Design review of a nanobody against a rhodanese-like protein

The target is a rhodanese-like domain-containing protein from Alphaproteobacteria, possibly represented here by a single domain.

Target sequence: MKTSSDYLKEASAVVEKIDVQQGIERHKSGDAIFVDVRDSADIASTGTIAGALKIPRGFIEFAADDTTPFHNKALSKDQEIILVCGAGGMAALTGKTMMEMGYTNIKNVGGIGDWIKAEGPLEE

The site takes in the end of a helix, an adjoining strand and several loops, and is largely polar. The binder is a nanobody of 114 residues, numbered sequentially rather than by an antibody scheme.

Starting binder: QVQLVETGGGLVQPGGSLRLSCTASGFTFSKKQMTWYRQAPGKQRELVAVIYGKNGYTNYTDSVRGRFTISRDNTKNMVYLQMNSLKPEDTAVYYCNVGSNESWGQGTQVTVSS

Backbone model:
């Protein structure tokens, strides 16, 4: 029987984690799409990474699926996609799901709090 | 080295329209995410609009959604911002950028005033 800790361990084993400074460098390049997978209330309370797509974790399987009308067209299988959440766990779980769906360039930058502390580009 | 040149600003009455242009060089334009930011006096720069390189998908800050349209011309390495239904609160210096590159252009002043 799997616990949340088991799922997080499995996801962290396969989803590349990058630190905030690496994330900021990827943001500067214009090559990566950032996705915030938190609920809208949490995003409203802190803001998010400038230009990030706001797709809650609970919808990611539909937003990432290019065979459905729910697909977000900014998400393509070879695009560099960098995930953020509150503490890093939801980003890891989302990343594993997207890799299983065929995404080949997924990274986890962890929690929005560290991004804010590092004064990374933000939007309201 | 990234170079960005913004043009098209000016003085316009509330409800009016302006079209901003950005000429970009020093990088492979067609694959890059391009952005418009603005900075009002005494405020930090804020994101206005983004156009993603691969699929041309666009996103906007809530205060301009439905009024502003970002677009690009990959053959001319240009980004545009069509601004309609302008309000006094849109008064700012407008900047384009690739991603959040630290080398900003001079920007173009937009003033919405009766």
């Amino acid at each position: 029987m799997k616990t949340s800790s088991d799922y997080l361990k499995e996801a962290s084993a396969v989803v590349e984690k990058i630190d905030v400074q690496q994330g900021i460098e990827r943001h500067k390049s214009g090559d990566a799409i950032f996705v915030d997978v938190r609920d809208s209330a949490d995003i409203a309370s802190t803001g998010t990474i400038a230009g990030a797509l706001k797709i809650p974790r609970g919808f990611i399987e539909f937003a990432a699926d290019d065979t459905t009308p729910f697909h977000n067209k900014a998400l393509s299988k070879d695009q560099e996609i960098i995930l953020v959440c509150g503490a890093g766990g939801m980003a890891a779980l989302t990343g594993k799901t997207m890799m299983e769906m065929g995404y080949t360039n997924i990274k986890n930058v962890g929690g929005i709090g560290d991004w804010i502390k590092a004064e990374g580009p933000l939007e309201e | 080295q990234v170079q960005l040149v913004e043009t098209g600003g000016g003085l316009v009455q509330p409800g009016g329209s302006l079209r901003l242009s950005c000429t970009a060089s020093g990088f492979t334009f067609s694959k890059k995410q391009m952005t418009w930011y603005r900075q009002a006096p005494g405020k930090q720069r804020e994101l206005v609009a983004v156009i993603y390189g691969k699929n041309g998908y666009t996103n906007y800050t809530d205060s301009v959604r439905g009024r502003f349209t970002i677009s690009r011309d990959n053959t001319k390495n240009m980004v545009y911002l069509q601004m309609n239904s302008l309000k006094p609160e849109d008064t700012a210096v407008y900047y384009c950028n690739v991603g959040s590159n630290e080398s900003w252009g001079q920007g173009t002043q937009v003033t919405v005033s009766s």

All structures and outcomes here are computed predictions, with no measurements of binding behind them.

At the start, the binder's CDR1 meets target residues 29 to 31, CDR2 lies against target Ile33, Leu53 and the loop around Ala74, and CDR3 reaches target His27 and Lys28. Each step makes one replacement in the binder and is compared with the template, the best design up to that point.

The first step changes tyrosine 57 to serine in CDR2, and this binder should hold the target more tightly than the template. The tyrosine packs against target Asn72 and Ala74. Serine keeps the Ala74 contact and adds a hydrogen bond to its backbone, while the binder's framework Leu47 comes to rest on target Ala50. A small hydroxyl side chain may let the surfaces settle closer. Ser57 enters the template.

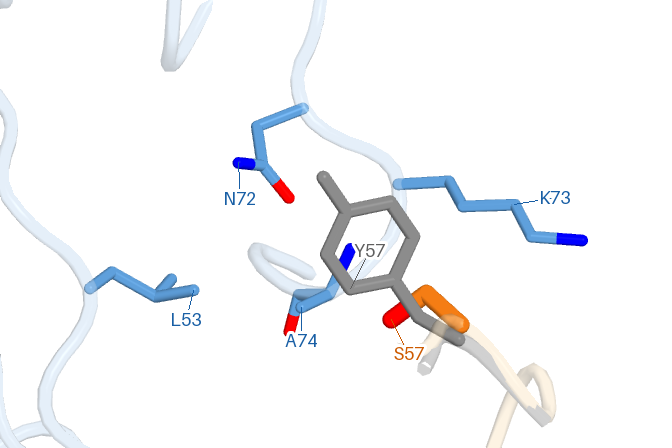
Tyrosine 57 to serine near target Asn72, Lys73 and Ala74, with the old side chain gray, the new one orange and target residues blue. Each close-up shows one of several predicted models, with close polar atoms joined by dashes; the discussion ignores those that don't recur across predictions.

With lysine 54 to arginine in CDR2, predicted binding is about level. Arginine preserves the salt bridge to target Asp78 and also packs and hydrogen bonds with target Gln79. Elsewhere, binder Gln33 and Ser100 gain hydrogen bonds to the target backbone, but Ser100 leaves target Pro121. These exchanges bring no clear benefit, so lysine stays.

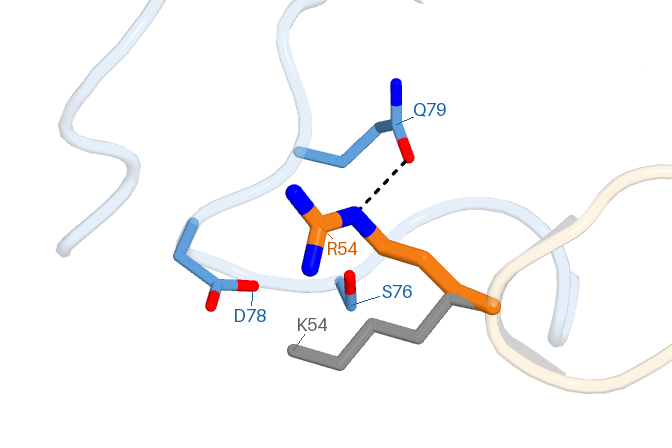
Lysine 54 to arginine, with target Ser76, Asp78 and Gln79.

Serine 100 to alanine, in CDR3, probably makes a much worse binder. The serine hydrogen bonds with target His27 and the backbone of Lys28, and packs against His27 and Pro121. With alanine, the complex cannot be modelled with confidence. Only a hydroxyl is removed, which suggests that a bare methyl offers this helix end too little.

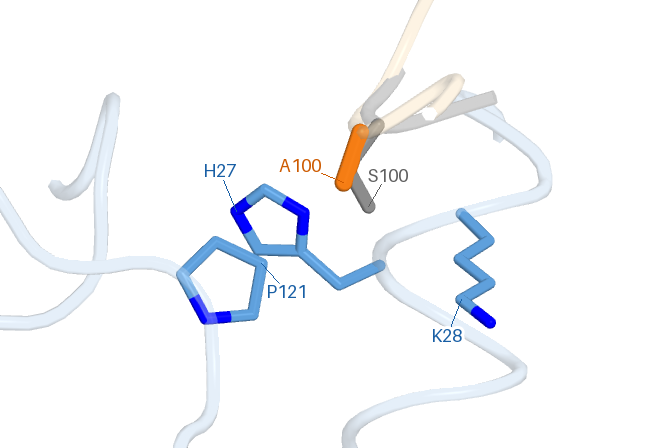
Serine 100 to alanine, with target His27, Lys28 and Pro121.

Carrying lysine 32 to arginine in CDR1, the binder is probably weaker than the template. Both residues pack and form a salt bridge with target Asp31, and hydrogen bond to the backbone of target Ser29. Arginine also touches target Gly30, but binder Lys54 loses its salt bridge to target Asp78. The broader charged group may shift the binder enough to disturb CDR2.

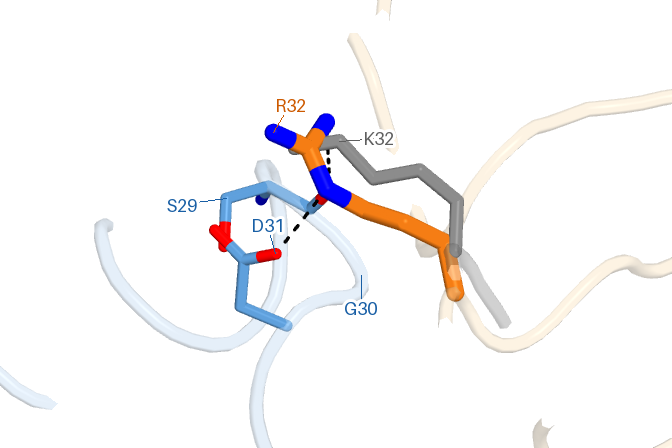
Lysine 32 to arginine, with target Ser29, Gly30 and Asp31.

Introducing serine 57 to arginine is predicted to impair binding severely. Serine sits against target Ala74 and bonds to its backbone, whereas the arginine variant finds no reliable placement. A long, positive side chain is plausibly too large here, and nearby target Lys73 may repel it.

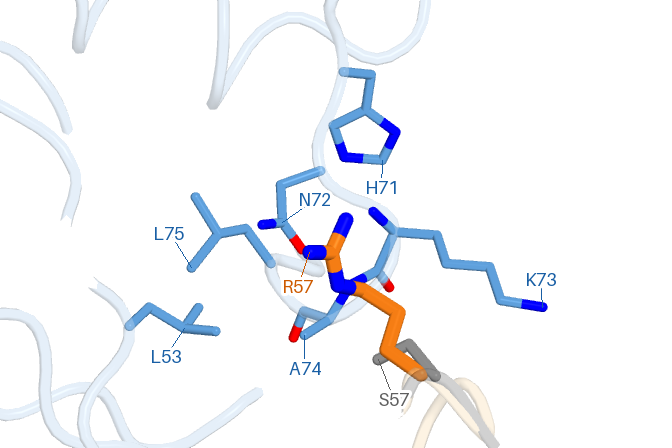
Serine 57 to arginine, laid onto the earlier design's pose, with target Leu53 and residues His71 to Leu75.

The next step, tyrosine 52 to leucine in CDR2, is computed to be strongly destabilizing for binding. The tyrosine packs on target Ile33, Leu53 and Ala74 and hydrogen bonds to the backbone of target Gly51. Leucine yields no trustworthy complex. Although hydrophobic, it lacks both the ring and the hydroxyl, and either loss could matter.

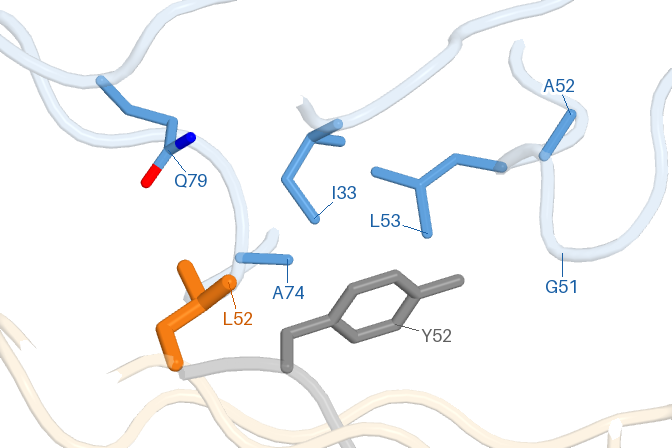
Tyrosine 52 to leucine, with target Ile33, Gly51, Leu53 and Ala74.

The binder with valine 98 to glutamine, in CDR3, should bind far less tightly than the template. Valine only grazes target Lys28 and Ser29, while glutamine makes a hydrogen bond to the Ser29 backbone. That gain does not explain the decline. Perhaps the compact valine supports the shape of CDR3 or leaves room for the target to approach.

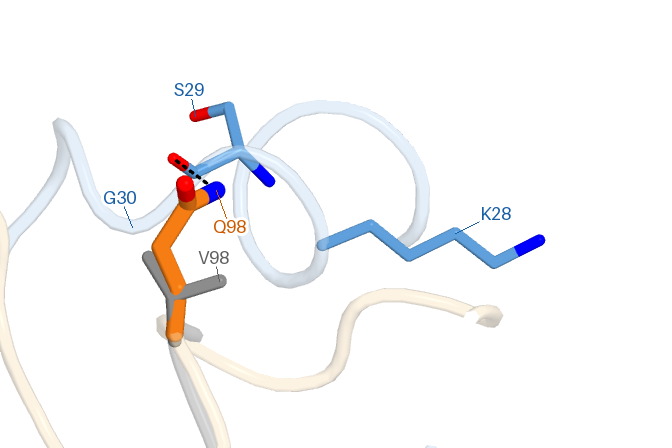
Valine 98 to glutamine, with target Lys28, Ser29 and Gly30.

For asparagine 101 to threonine, also in CDR3, predicted binding goes down. Either residue just brushes target Lys28, but with threonine the binder's neighbouring Glu102 stops packing against that lysine. The branched side chain may alter the loop's conformation.

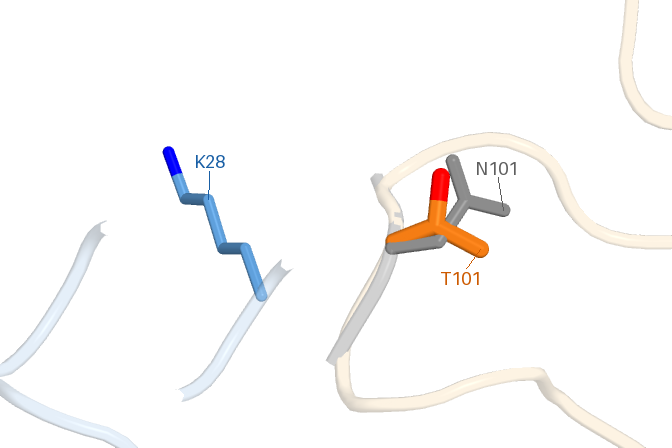
Asparagine 101 to threonine, with target Lys28.

Lysine 32 to asparagine probably gives a far poorer binder. Lysine engages target Asp31 and the Ser29 backbone, while asparagine leaves the docking uncertain. Being short and neutral, it cannot form the salt bridge. Together with the arginine result, this suggests that both charge and slender shape count.

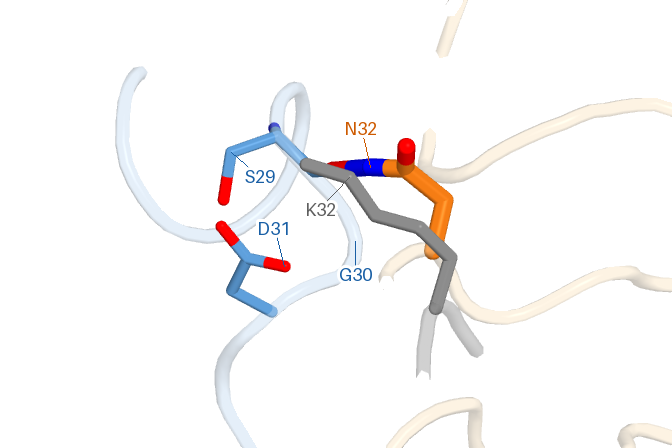
Lysine 32 to asparagine, with target Ser29, Gly30 and Asp31.

Carrying serine 100 to proline, the binder is likely to be much weaker. Serine uses its own backbone to bond with the backbones of target His27 and Lys28, and the proline variant has no dependable pose. Proline lacks both an amide hydrogen and a hydroxyl, and stiffens the loop, any of which could upset this pairing.

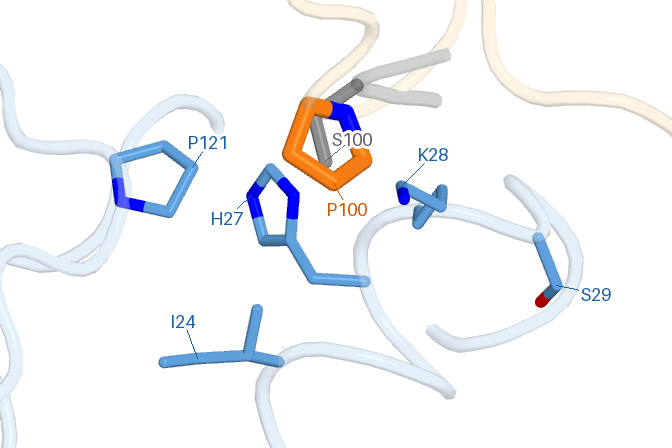
Serine 100 to proline, with target His27, Lys28, Ser29 and Pro121.

At the same position, serine 100 to histidine is predicted to improve binding. Histidine gives up the hydrogen bonds to target His27 and the contact with Pro121, but keeps the backbone pairing with Lys28 and packs on His27 and Ala50. Binder Gln33 also gains a hydrogen bond to the backbone of target Ala32. The ring's wider reach seems to repay the lost bonds, which alanine and proline could not do. His100 joins Ser57 in the template.

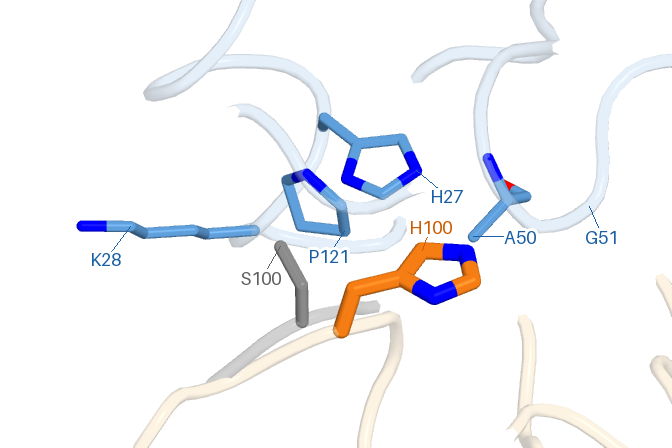
Serine 100 to histidine, with target His27, Lys28, Ala50 and Pro121.

Tried on this template, lysine 54 to arginine is computed to be roughly neutral for binding. Lysine forms its salt bridge with target Asp78, while arginine now holds no consistent contact. The bridge therefore looks dispensable here, and its loss may not fully explain the earlier Arg32 result. Lysine remains.

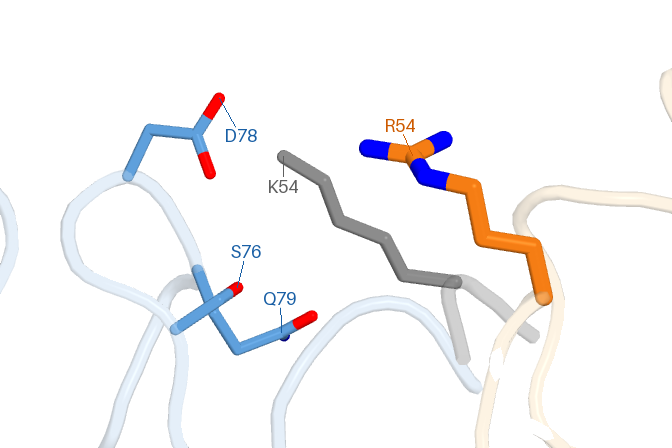
Lysine 54 to arginine in the His100 background, with target Ser76, Asp78 and Gln79.

With tyrosine 52 to leucine on the updated template, the binder should bind far more weakly. Tyrosine still covers target Ile33, Leu53 and Ala74 and bonds to the Gly51 backbone, and leucine again produces no convincing arrangement. The gain from His100 evidently cannot compensate.

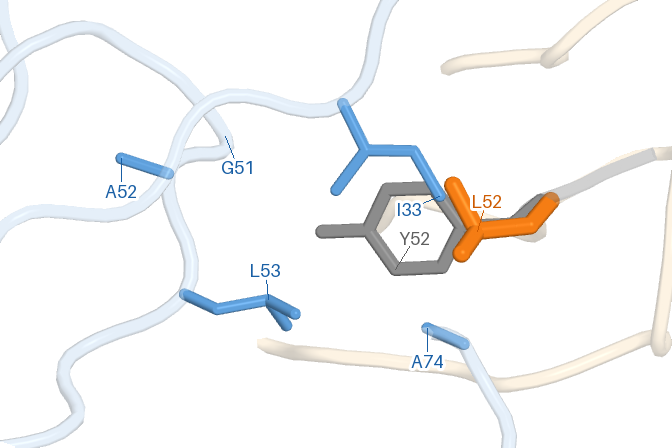
Tyrosine 52 to leucine, laid onto the earlier design's pose, with target Ile33, Gly51, Leu53 and Ala74.

Serine 57 to tyrosine restores the starting residue, and predicted binding falls. Serine now packs on target Lys73 and Ala74 and bonds to the Ala74 backbone. Tyrosine packs on target Leu53, Asn72 and Ala74 and bonds to Asn72 instead, while binder Asn59 loses a hydrogen bond to the backbone of target Ala52. The ring may hold this part of CDR2 away from the target.

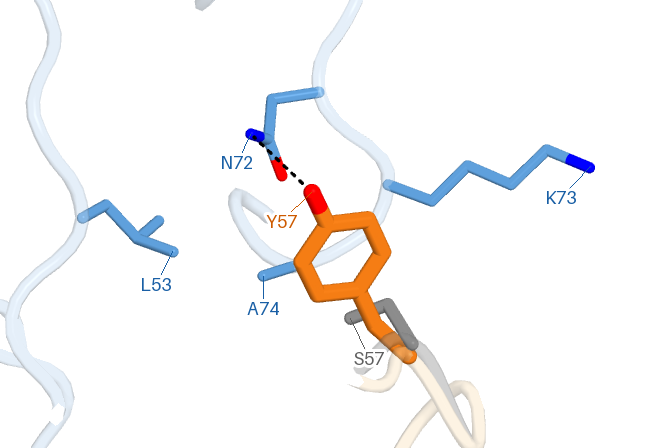
Serine 57 to tyrosine, with target Leu53, Asn72, Lys73 and Ala74.

Tyrosine 52 to phenylalanine probably makes a much worse binder. The ring still packs on target Ile33 and Leu53, but the Gly51 hydrogen bond and the Ala74 contact disappear. This replacement isolates the hydroxyl, which appears to anchor the ring, and leucine lacks it too.

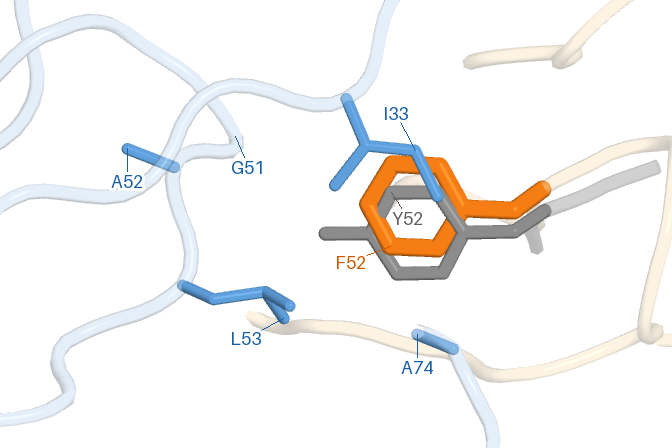
Tyrosine 52 to phenylalanine, with target Ile33, Gly51, Leu53 and Ala74.

Carrying valine 98 to leucine, the binder is probably far weaker than the template. Leucine skims target Lys28 and Ser29 as valine does, and Gly30 as well. Binder His100 gains contact with target Pro121 but loses its backbone bond to Lys28. Since polar glutamine and nonpolar leucine both fare badly, extra length or the loss of valine's branching near the backbone is a likelier cause than polarity.

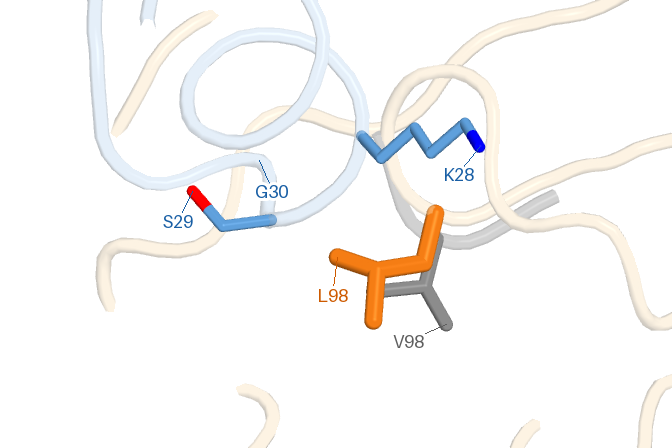
Valine 98 to leucine, with target Lys28, Ser29 and Gly30.

Introducing serine 57 to histidine is expected to impair binding. Histidine packs on target Ala74 but loses serine's backbone hydrogen bond and its contact with target Lys73. As with tyrosine, binder Asn59 lets go of target Ala52, again suggesting that bulk is unwelcome here.

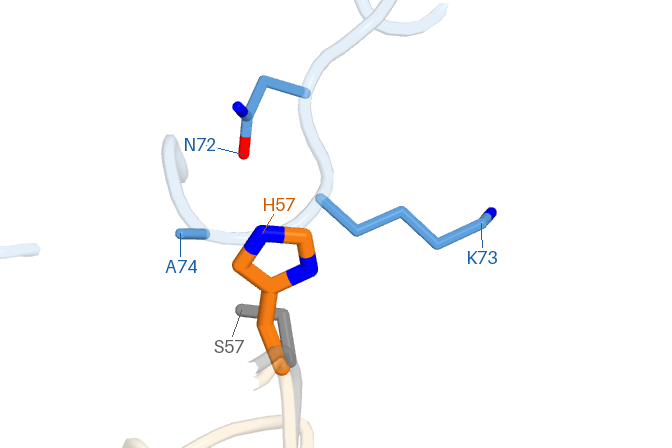
Serine 57 to histidine, with target Asn72, Lys73 and Ala74.

The best design overall carries tyrosine 57 to serine and serine 100 to histidine. It is predicted to bind far better than the start, with a confidently modelled interface.

Final binder: QVQLVETGGGLVQPGGSLRLSCTASGFTFSKKQMTWYRQAPGKQRELVAVIYGKNGSTNYTDSVRGRFTISRDNTKNMVYLQMNSLKPEDTAVYYCNVGHNESWGQGTQVTVSS

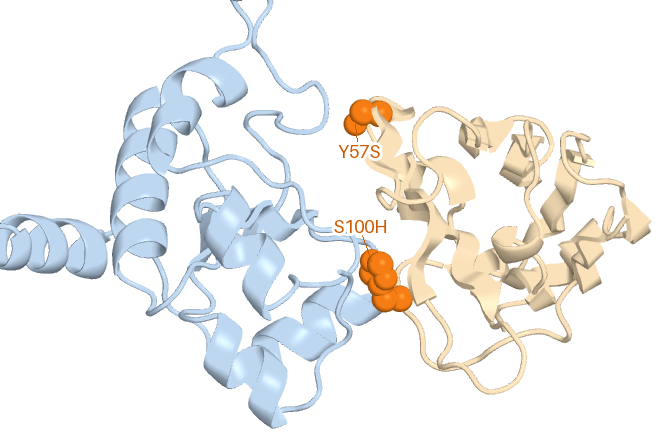
The whole final complex, with the target pale blue, the binder pale orange and the side chains that differ from the start as orange spheres.

For this target, the predictions favor a binder that hydrogen bonds to exposed backbone and packs closely around those bonds. Binder position 52 wants tyrosine, with its ring on target Ile33 and Leu53 and its hydroxyl at Gly51. Position 32 wants lysine opposite target Asp31, and position 57 a small serine against target Ala74. At position 100, histidine is preferred for packing on target His27 and Ala50 while keeping the backbone bond to Lys28, with serine second. Binder Val98 and Asn101 are best kept despite their slight contacts, while position 54 accepts lysine or arginine. Binder Gln33, Leu47, Asn55, Asn59 and Glu102 also contact the target but are untested.

The predictions argue against bulk at binder position 57, longer side chains at 98, alanine or proline at 100, arginine or asparagine at 32, and losing the hydroxyl at 52. Added contacts alone are a poor guide, since several variants gain them and are still predicted to bind more weakly.